# A helical minibinder against a homing endonuclease zinc-binding loop region

A protein surface that mixes exposed hydrocarbon with acidic and basic groups poses a double problem: a partner must fit its shape and also compensate any charge from which it strips water. Here such a surface, largely helical, belongs to the zinc-binding loop region of a homing endonuclease domain-containing protein from Rhodobacterales.

Target sequence: MPQLQFFDFRDNSQQLWDEILATQKDAAQSLAYKLVSEAVRDENGCLLTETTATRKVRFARLQFTAYRFIYCALTETAASSDQVIRHRCHNRRCVNPEHLTIGTKADNKHDDWEYWANGIDRAYLGTVAMHP

The binder has 79 residues and meets the target with its first two helices.

Starting sequence: QSKEERREHRRFIARIIIRILVRRAGGGGSRPEIKRRVRRVIAVFAAADAADDDDDGADVAAIVAELLEEVDRELDKLN

Folding the sequences together gives this model.
């Protein structure tokens, strides 16, 4: 068979998560569970941290935004530094992993623009958070 | 917050975590392997319920059974 592969580059974020998921997955998922269970539920099903800003989390001597850590740990996703975790609820304090979707920076900007223009999408509350 | 509200909140969280663990992309696990992983999460929730409601004698086995039924329902949706 012809060799169709060439060198795949994995950036530092992907390599970090590869290592975490290979050797510390249970600990990362347990911390993610703890963080989610400490958040307070609002009327939209968002799970909100107590801080007014995005919460930071330490794991394995590294610091993460809480929602990115939770998403990557629970879905076992090695997100690259070019990938963002989108808030489909449009609330940056939310750590409900069902309100989070991986995407591009362009996707995230489009989400912000749609929210500014149209408010919360009526479909968002019923269906979208349930899909990868 | 009342004991019932805390318990409802923990169950709400447990169901979210269960759905994500069951539906996770990639990795590919057999049904028994997925259930073993999810049982650890269920045990953490059940222990928290038991600790918080010490005086009502919460039935840990019933909580575990309820959450495992949720796992089976979510696994059935993926087929």
């Amino acid at each position: 068979m012809p060799q169709l592969q060439f060198f795949d580059f994995r950036d530092n974020s992907q390599q970090l998560w590869d290592e975490i998921l290979a050797t510390q997955k249970d600990a990362a998922q347990s911390l993610a569970y703890k963080l989610v269970s400490e958040a307070v539920r609002d009327e939209n099903g968002c799970l909100l941290t107590e801080t007014t800003a995005t919460r930071k989390v330490r794991f394995a001597r590294l610091q993460f935004t809480a929602y990115r850590f939770i998403y990557c740990a629970l879905t076992e996703t090695a997100a690259s530094s070019d990938q963002v975790i989108r808030h489909r609820c449009h609330n940056r304090r939310c750590v409900n992993p069902e309100h989070l979707t991986i995407g591009t920076k362009a996707d995230n900007k489009h989400d912000d623009w749609e929210y500014w223009a149209n408010g919360i999408d009526r479909a968002y509350l019923g269906t979208v958070a349930m899909h990868p | 917050q009342s004991k019932e509200e805390r318990r409802e909140h923990r169950r709400f969280i447990a169901r979210i975590i269960i759905r994500i663990l069951v539906r996770r992309a990639g990795g590919g696990g057999s049904r028994p392997e997925i259930k073993r992983r999810v049982r650890r999460v269920i045990a953490v929730f059940a222990a928290a319920d038991a600790a918080d409601d010490d005086d009502d004698g919460a039935d840990v086995a019933a909580i575990v059974a309820e959450l495992l039924e949720e796992v089976d329902r979510e696994l059935d949706k993926l087929n």

Every structure and effect described here is computed, and none rests on a binding measurement. Each mutant is made from, and compared with, the best design so far, called the reference.

## The helix faces around target Tyr33

The first mutant has valine in place of Ile13 and methionine in place of Phe45. Ile13, on binder helix 1, rests against target Val36, Ser37 and Leu47, while Phe45, on helix 2, grazes target Tyr33. The predicted effect on binding is favorable, and this mutant becomes the reference.

Val13 keeps Val36 and Ser37 and exchanges Leu47 for Tyr33, while Met45 remains marginal. Binder Ile17 also reaches target Leu74. The smaller valine may let the helix settle differently, but neither substitution can be credited alone.

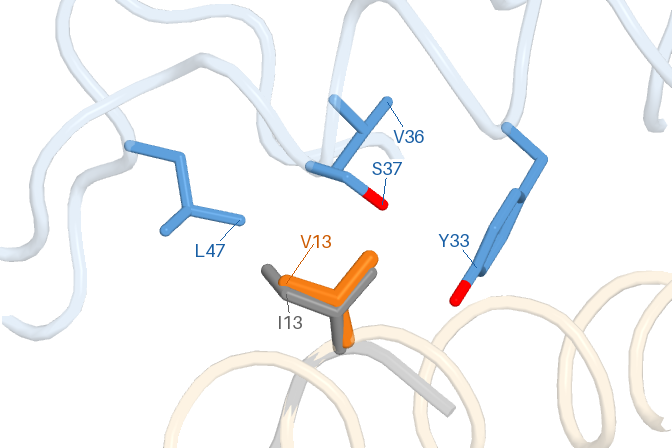
Valine (orange) in place of binder Ile13 (gray), with target Tyr33, Val36, Ser37 and Leu47 in blue. In every panel, a dashed line is a polar contact in that particular model; some don't hold up in repeat predictions, and the text doesn't count them.

Aspartate in place of Arg10 reverses the charge of a helix 1 residue that only brushes target Tyr33. This variant roughly keeps its predicted affinity, and the reference stands. Asp10 has no lasting partner, and contacts elsewhere are both made and broken, which suggests that this side chain contributes little.

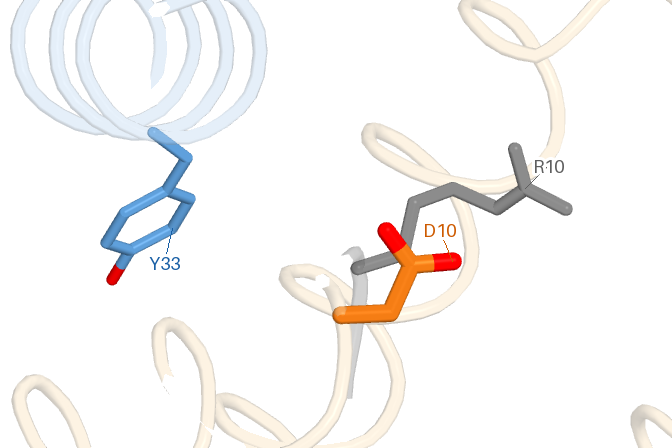
Aspartate in place of binder Arg10, near target Tyr33.

## The nonpolar stripe of helix 1

Binder Leu21 lies against target Leu74. With phenylalanine in its place, modelled binding improves, and the substitution is carried forward. Phe21 retains Leu74 and adds target Gln29, although the salt bridge from binder Glu8 to target Arg41 disappears. The broad ring probably covers surface that leucine cannot span.

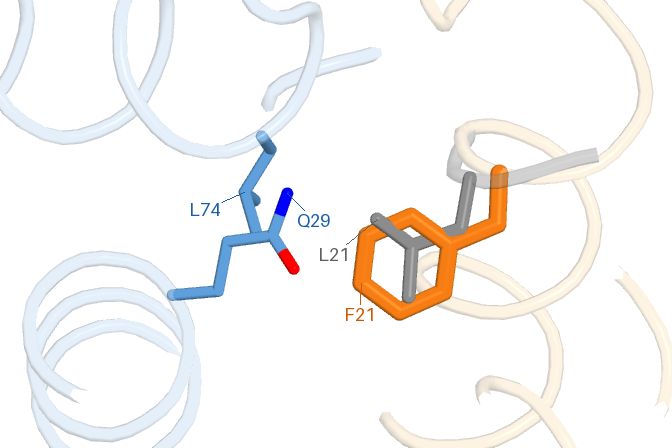
Phenylalanine in place of binder Leu21, with target Gln29 and Leu74.

The next mutant combines glutamate in place of Ala14 with alanine in place of Ile17. Ala14 skims target Tyr33, whereas Ile17 nestles among target Tyr33, Val36 and Leu74. Our model suggests that the pair greatly hinders recognition, and it is discarded.

The binder shifts on the target, Ala17 retains only Tyr33, and Glu14 still scarcely meets that ring. Lost hydrophobic packing and a carboxylate beside an aromatic surface are both plausible costs.

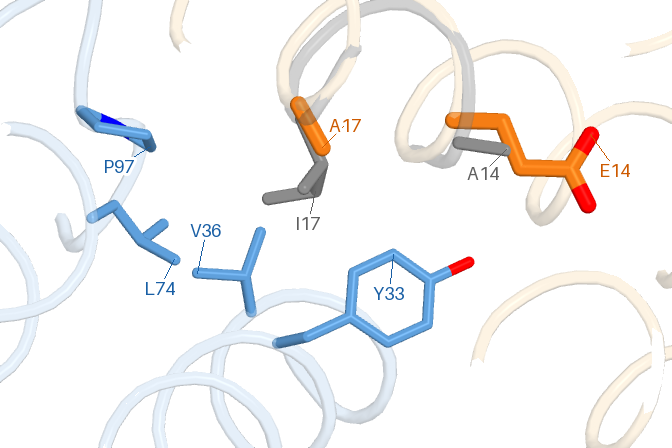
Glutamate in place of binder Ala14 and alanine in place of Ile17, with target Tyr33, Val36, Leu74 and Pro97.

Tryptophan in place of Phe12 enlarges a ring that leans on target Arg41 and Leu47, both in strands. The computed effect is favorable, giving a new reference. Trp12 has the same partners, and its indole may cover the arginine and leucine more fully. Elsewhere, target Tyr33 loses binder Ile17 but gains Met45 and a hydrogen bond with the backbone of Arg10, so the benefit may be partly indirect.

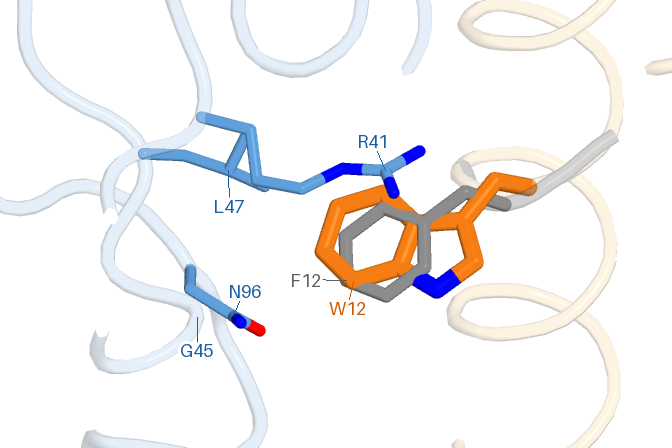
Tryptophan in place of binder Phe12, with target Arg41, Gly45, Leu47 and Asn96.

Tyrosine in place of Phe21 adds a hydroxyl to the ring that covers target Gln29 and Leu74. The variant loses predicted affinity, so phenylalanine stays. Tyr21 touches the same residues, but binder Arg10 and Met45 lose their hold on target Tyr33. The hydroxyl may be shielded from water without a compensating hydrogen bond.

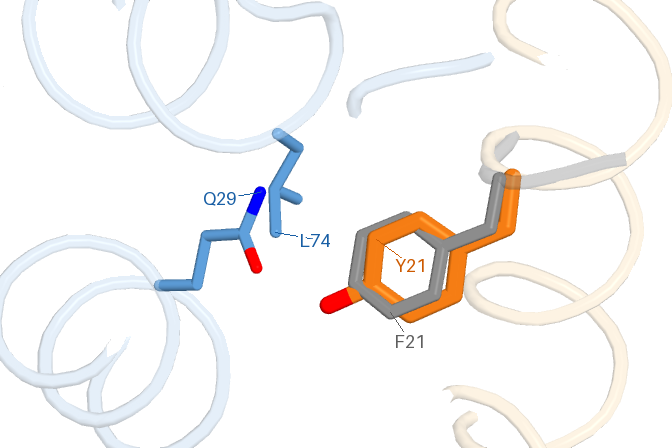
Tyrosine in place of binder Phe21, with target Gln29 and Leu74.

## The acidic border

Lysine in place of Ile16 comes together with phenylalanine in place of Arg19, both on helix 1. Ile16 sits on target Pro97 and Glu98, and Arg19 forms a salt bridge with that glutamate. Predicted binding worsens sharply, and neither substitution is kept.

Lys16 makes its own salt bridge with Glu98 but abandons Pro97, while Phe19 turns to target Met130. The new ion pair apparently cannot replace the original arrangement, though the two substitutions' shares of the loss are unresolved.

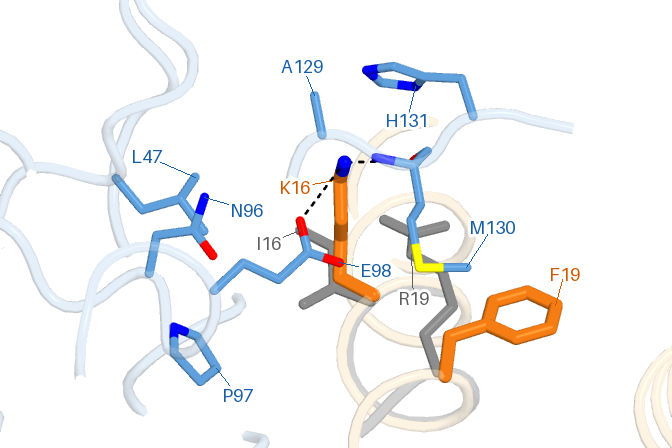
Lysine in place of binder Ile16 and phenylalanine in place of Arg19, with target residues including Pro97, Glu98 and Met130.

Another double mutant has glutamine in place of Arg24 and histidine in place of Arg40. On helix 1, Arg24 touches target Thr75 and Pro132 and hydrogen-bonds to target Tyr71 and the Leu100 backbone. On helix 2, Arg40 lies against target Asp26 in a salt bridge. Our model suggests that the pair enhances recognition, and both enter the reference.

Gln24 rests on target Thr75 and Glu76, and His40 stays against Asp26 with a hydrogen bond. These contacts do not readily explain the gain. Shorter side chains may cost less to immobilize, or may ease charge crowding on an arginine-rich binder.

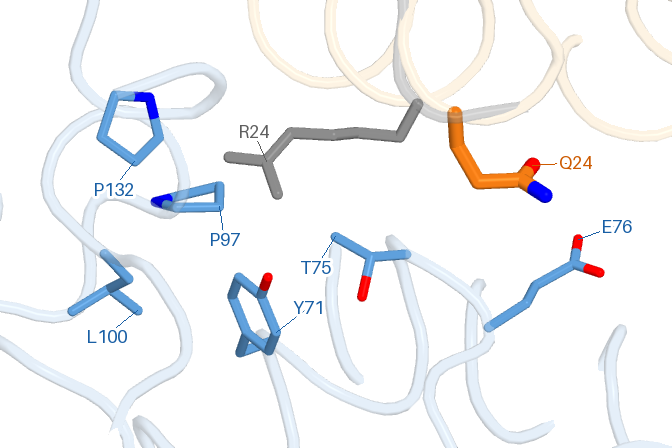
Glutamine in place of binder Arg24, with target residues including Tyr71, Thr75, Glu76, Leu100 and Pro132.

## The patch at target Leu74

Asparagine in place of Ala14 and glutamine in place of Ile17 bring amides to helix 1. In the reference, Ala14 grazes target Tyr33 and Ile17 meets target Leu74. The predicted effect is strongly unfavorable, and the mutant is set aside. No reliable bound arrangement emerges, so new contacts cannot be assigned. The cost of burying polar groups is one possible cause.

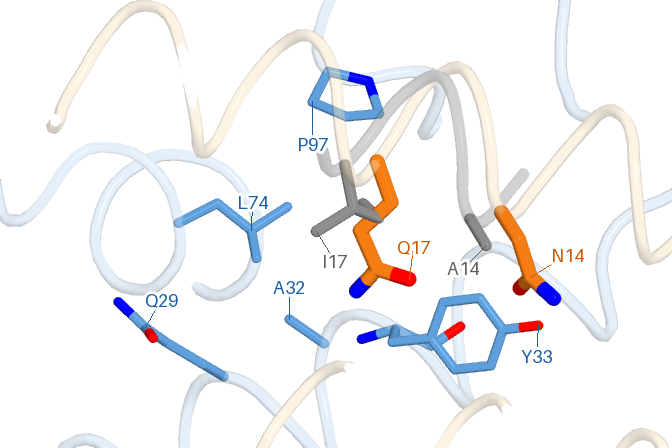
Asparagine in place of binder Ala14 and glutamine in place of Ile17, laid onto the reference pose beside target Gln29, Ala32, Tyr33, Leu74 and Pro97.

Glycine in place of Phe21 removes the side chain spanning target Gln29 and Leu74. This variant suffers a large loss of computed affinity and is dropped. Gly21 makes no persistent contact, and glycine may also loosen the helix. Taken with leucine and tyrosine, the result points to a preference for a large, wholly nonpolar side chain.

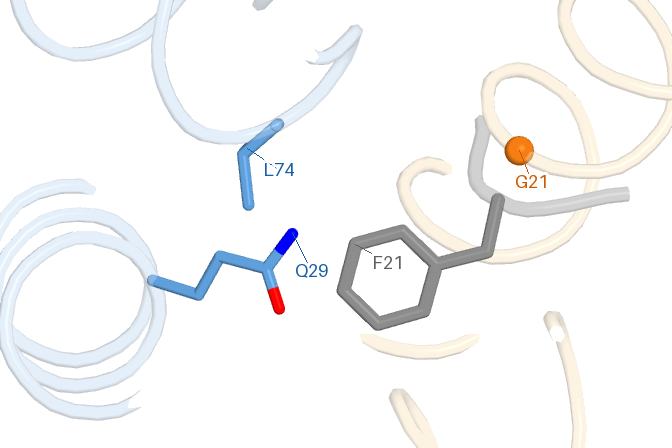
Glycine in place of binder Phe21, with target Gln29 and Leu74.

## The flanks of helix 1, toward target Glu98 and Tyr33

Isoleucine in place of Arg19 changes a salt-bridge partner of target Glu98, this time leaving binder Ile16 intact. Modelled binding worsens greatly, so arginine remains. Ile19 hardly reaches the glutamate. The ion pair therefore seems important, and its loss could also account for the earlier result with Phe19.

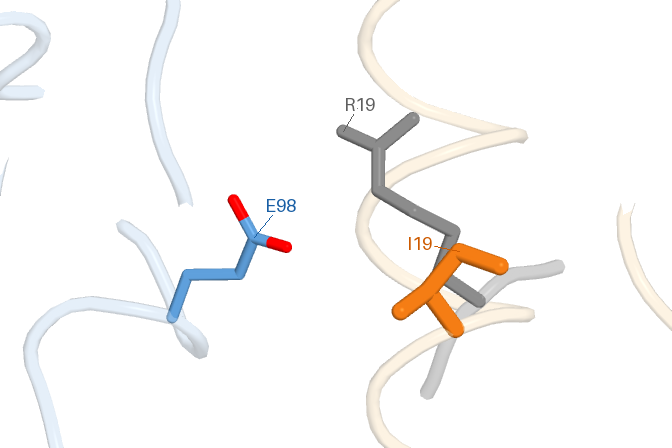
Isoleucine in place of binder Arg19, with target Glu98.

Proline in place of Ala14 alters the small residue at the edge of target Tyr33. Our model suggests that it severely hinders recognition, and alanine is retained. Pro14 presses against the ring, which loses its hydrogen bond with the binder's Arg10 backbone and its contact with binder Val44. Proline lacks the amide hydrogen that a helix needs, so distortion is likely, perhaps along with crowding.

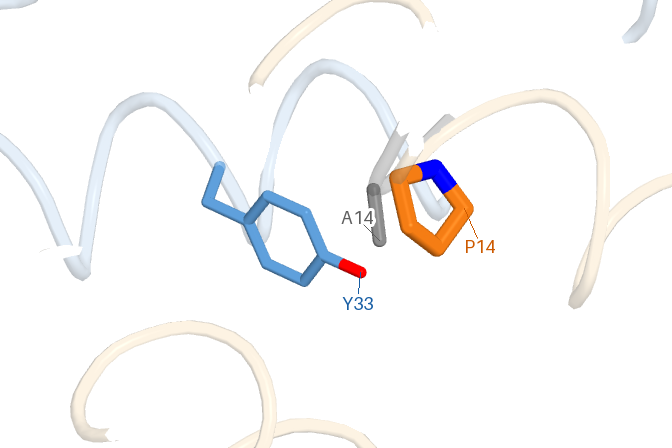
Proline in place of binder Ala14, with target Tyr33.

Leucine in place of Ile16 moves a branch in the side chain lying over target Pro97 and Glu98. Essentially no effect is predicted, and the reference is unchanged. Leu16 keeps both partners, suggesting that size and nonpolar character matter more here than branching.

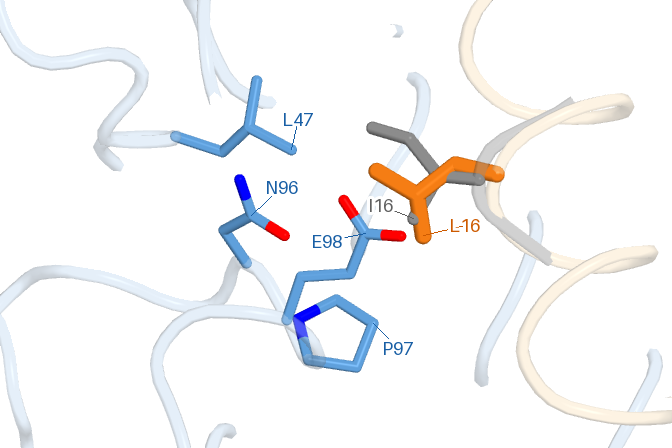
Leucine in place of binder Ile16, with target Leu47, Asn96, Pro97 and Glu98.

Histidine in place of Arg23 replaces the other arginine paired with target Glu98. The variant keeps about the same expected affinity and is not adopted. His23 finds no stable partner, so this salt bridge appears dispensable, perhaps because binder Arg19 still engages the carboxylate.

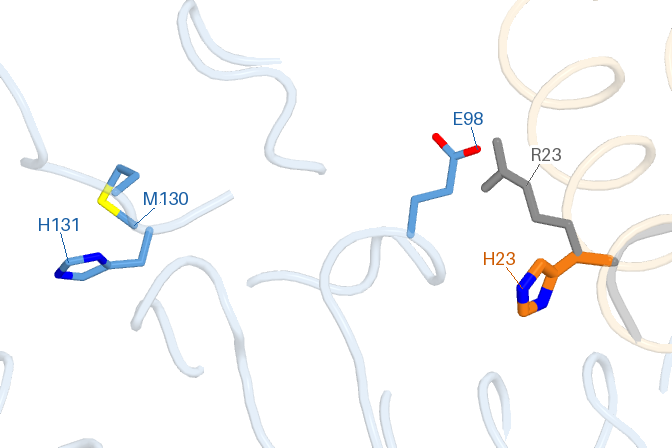
Histidine in place of binder Arg23, with target Glu98, Met130 and His131.

Tyrosine in place of Ala14 puts a ring where a methyl group lightly touches target Tyr33. Predicted binding worsens drastically, and the reference stands. Tyr14 lies against Tyr33, but the binder loses the Arg10 backbone hydrogen bond, the contact of Ile20 with target Leu74, and that of Phe21 with target Gln29. Extra bulk probably wedges the helix out of position, a reading consistent with every replacement of Ala14.

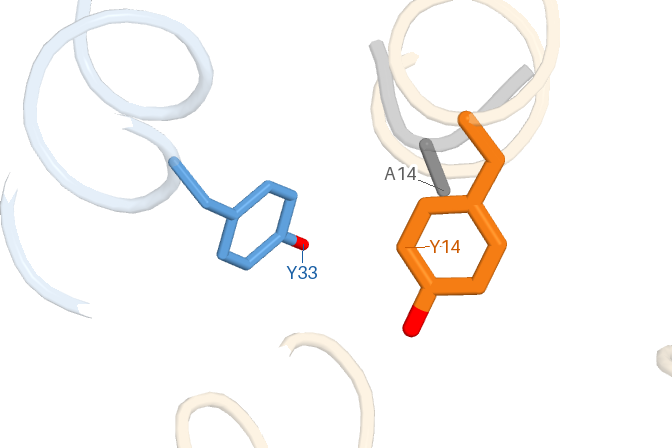
Tyrosine in place of binder Ala14, with target Tyr33.

Tyrosine in place of Arg23 exchanges an ionic partner of target Glu98 for an aromatic group. Our model suggests that recognition is little affected, and arginine stays. Tyr23 only skirts target Met130, while binder Gly26 gains a backbone-to-backbone hydrogen bond with target Thr75. As with histidine, the position seems tolerant.

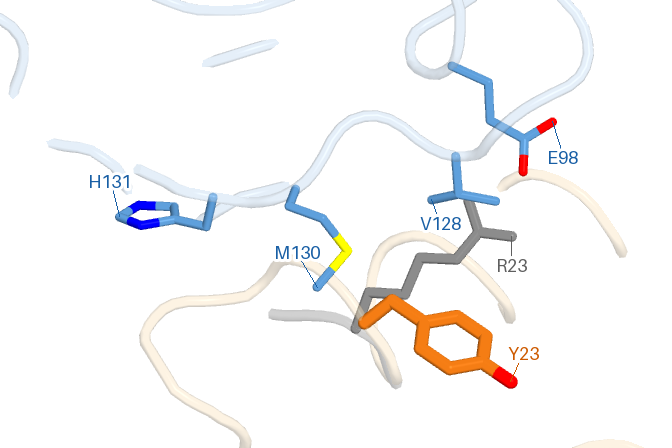
Tyrosine in place of binder Arg23, with target Glu98, Val128, Met130 and His131.

## The interface as a whole

The best design carries Trp12, Val13, Phe21, Gln24, His40 and Met45. It is predicted to bind far better than the starting design, with a confidently modelled interface.

Final sequence: QSKEERREHRRWVARIIIRIFVRQAGGGGSRPEIKRRVRHVIAVMAAADAADDDDDGADVAAIVAELLEEVDRELDKLN

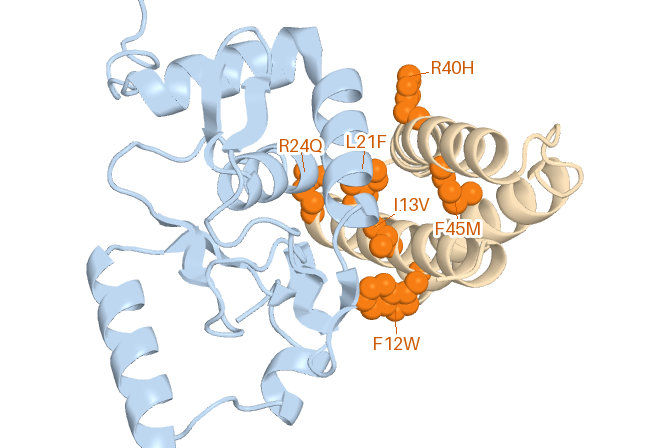
The final complex, with the target in pale blue, the binder in pale orange and the side chains that differ from the start as orange spheres.

The predictions favor a nonpolar stripe along binder helix 1 with an aromatic residue at each end: tryptophan at 12 against target Arg41 and Leu47, and phenylalanine at 21 against target Gln29 and Leu74. Between them, aliphatic residues at 13, 16, 17 and 20 cover target Tyr33, Val36, Leu74 and Pro97. Position 16 accepts leucine or isoleucine, while the case for 13 and 17 rests on double mutants, and that for 20 on contacts alone.

At the border, the predictions favor arginine at binder position 19 to pair with target Glu98, whereas positions 10 and 23 tolerate the changes tried. Gln24 near target Thr75 and Glu76 and His40 against target Asp26 are supported only as a pair, as are Val13 and Met45 beside target Tyr33.

The choices that the predictions disfavor are bulk or proline in place of binder Ala14, glycine or tyrosine at 21, a nonpolar residue at 19 and, less certainly, lysine at 16 or a small or polar residue at 17.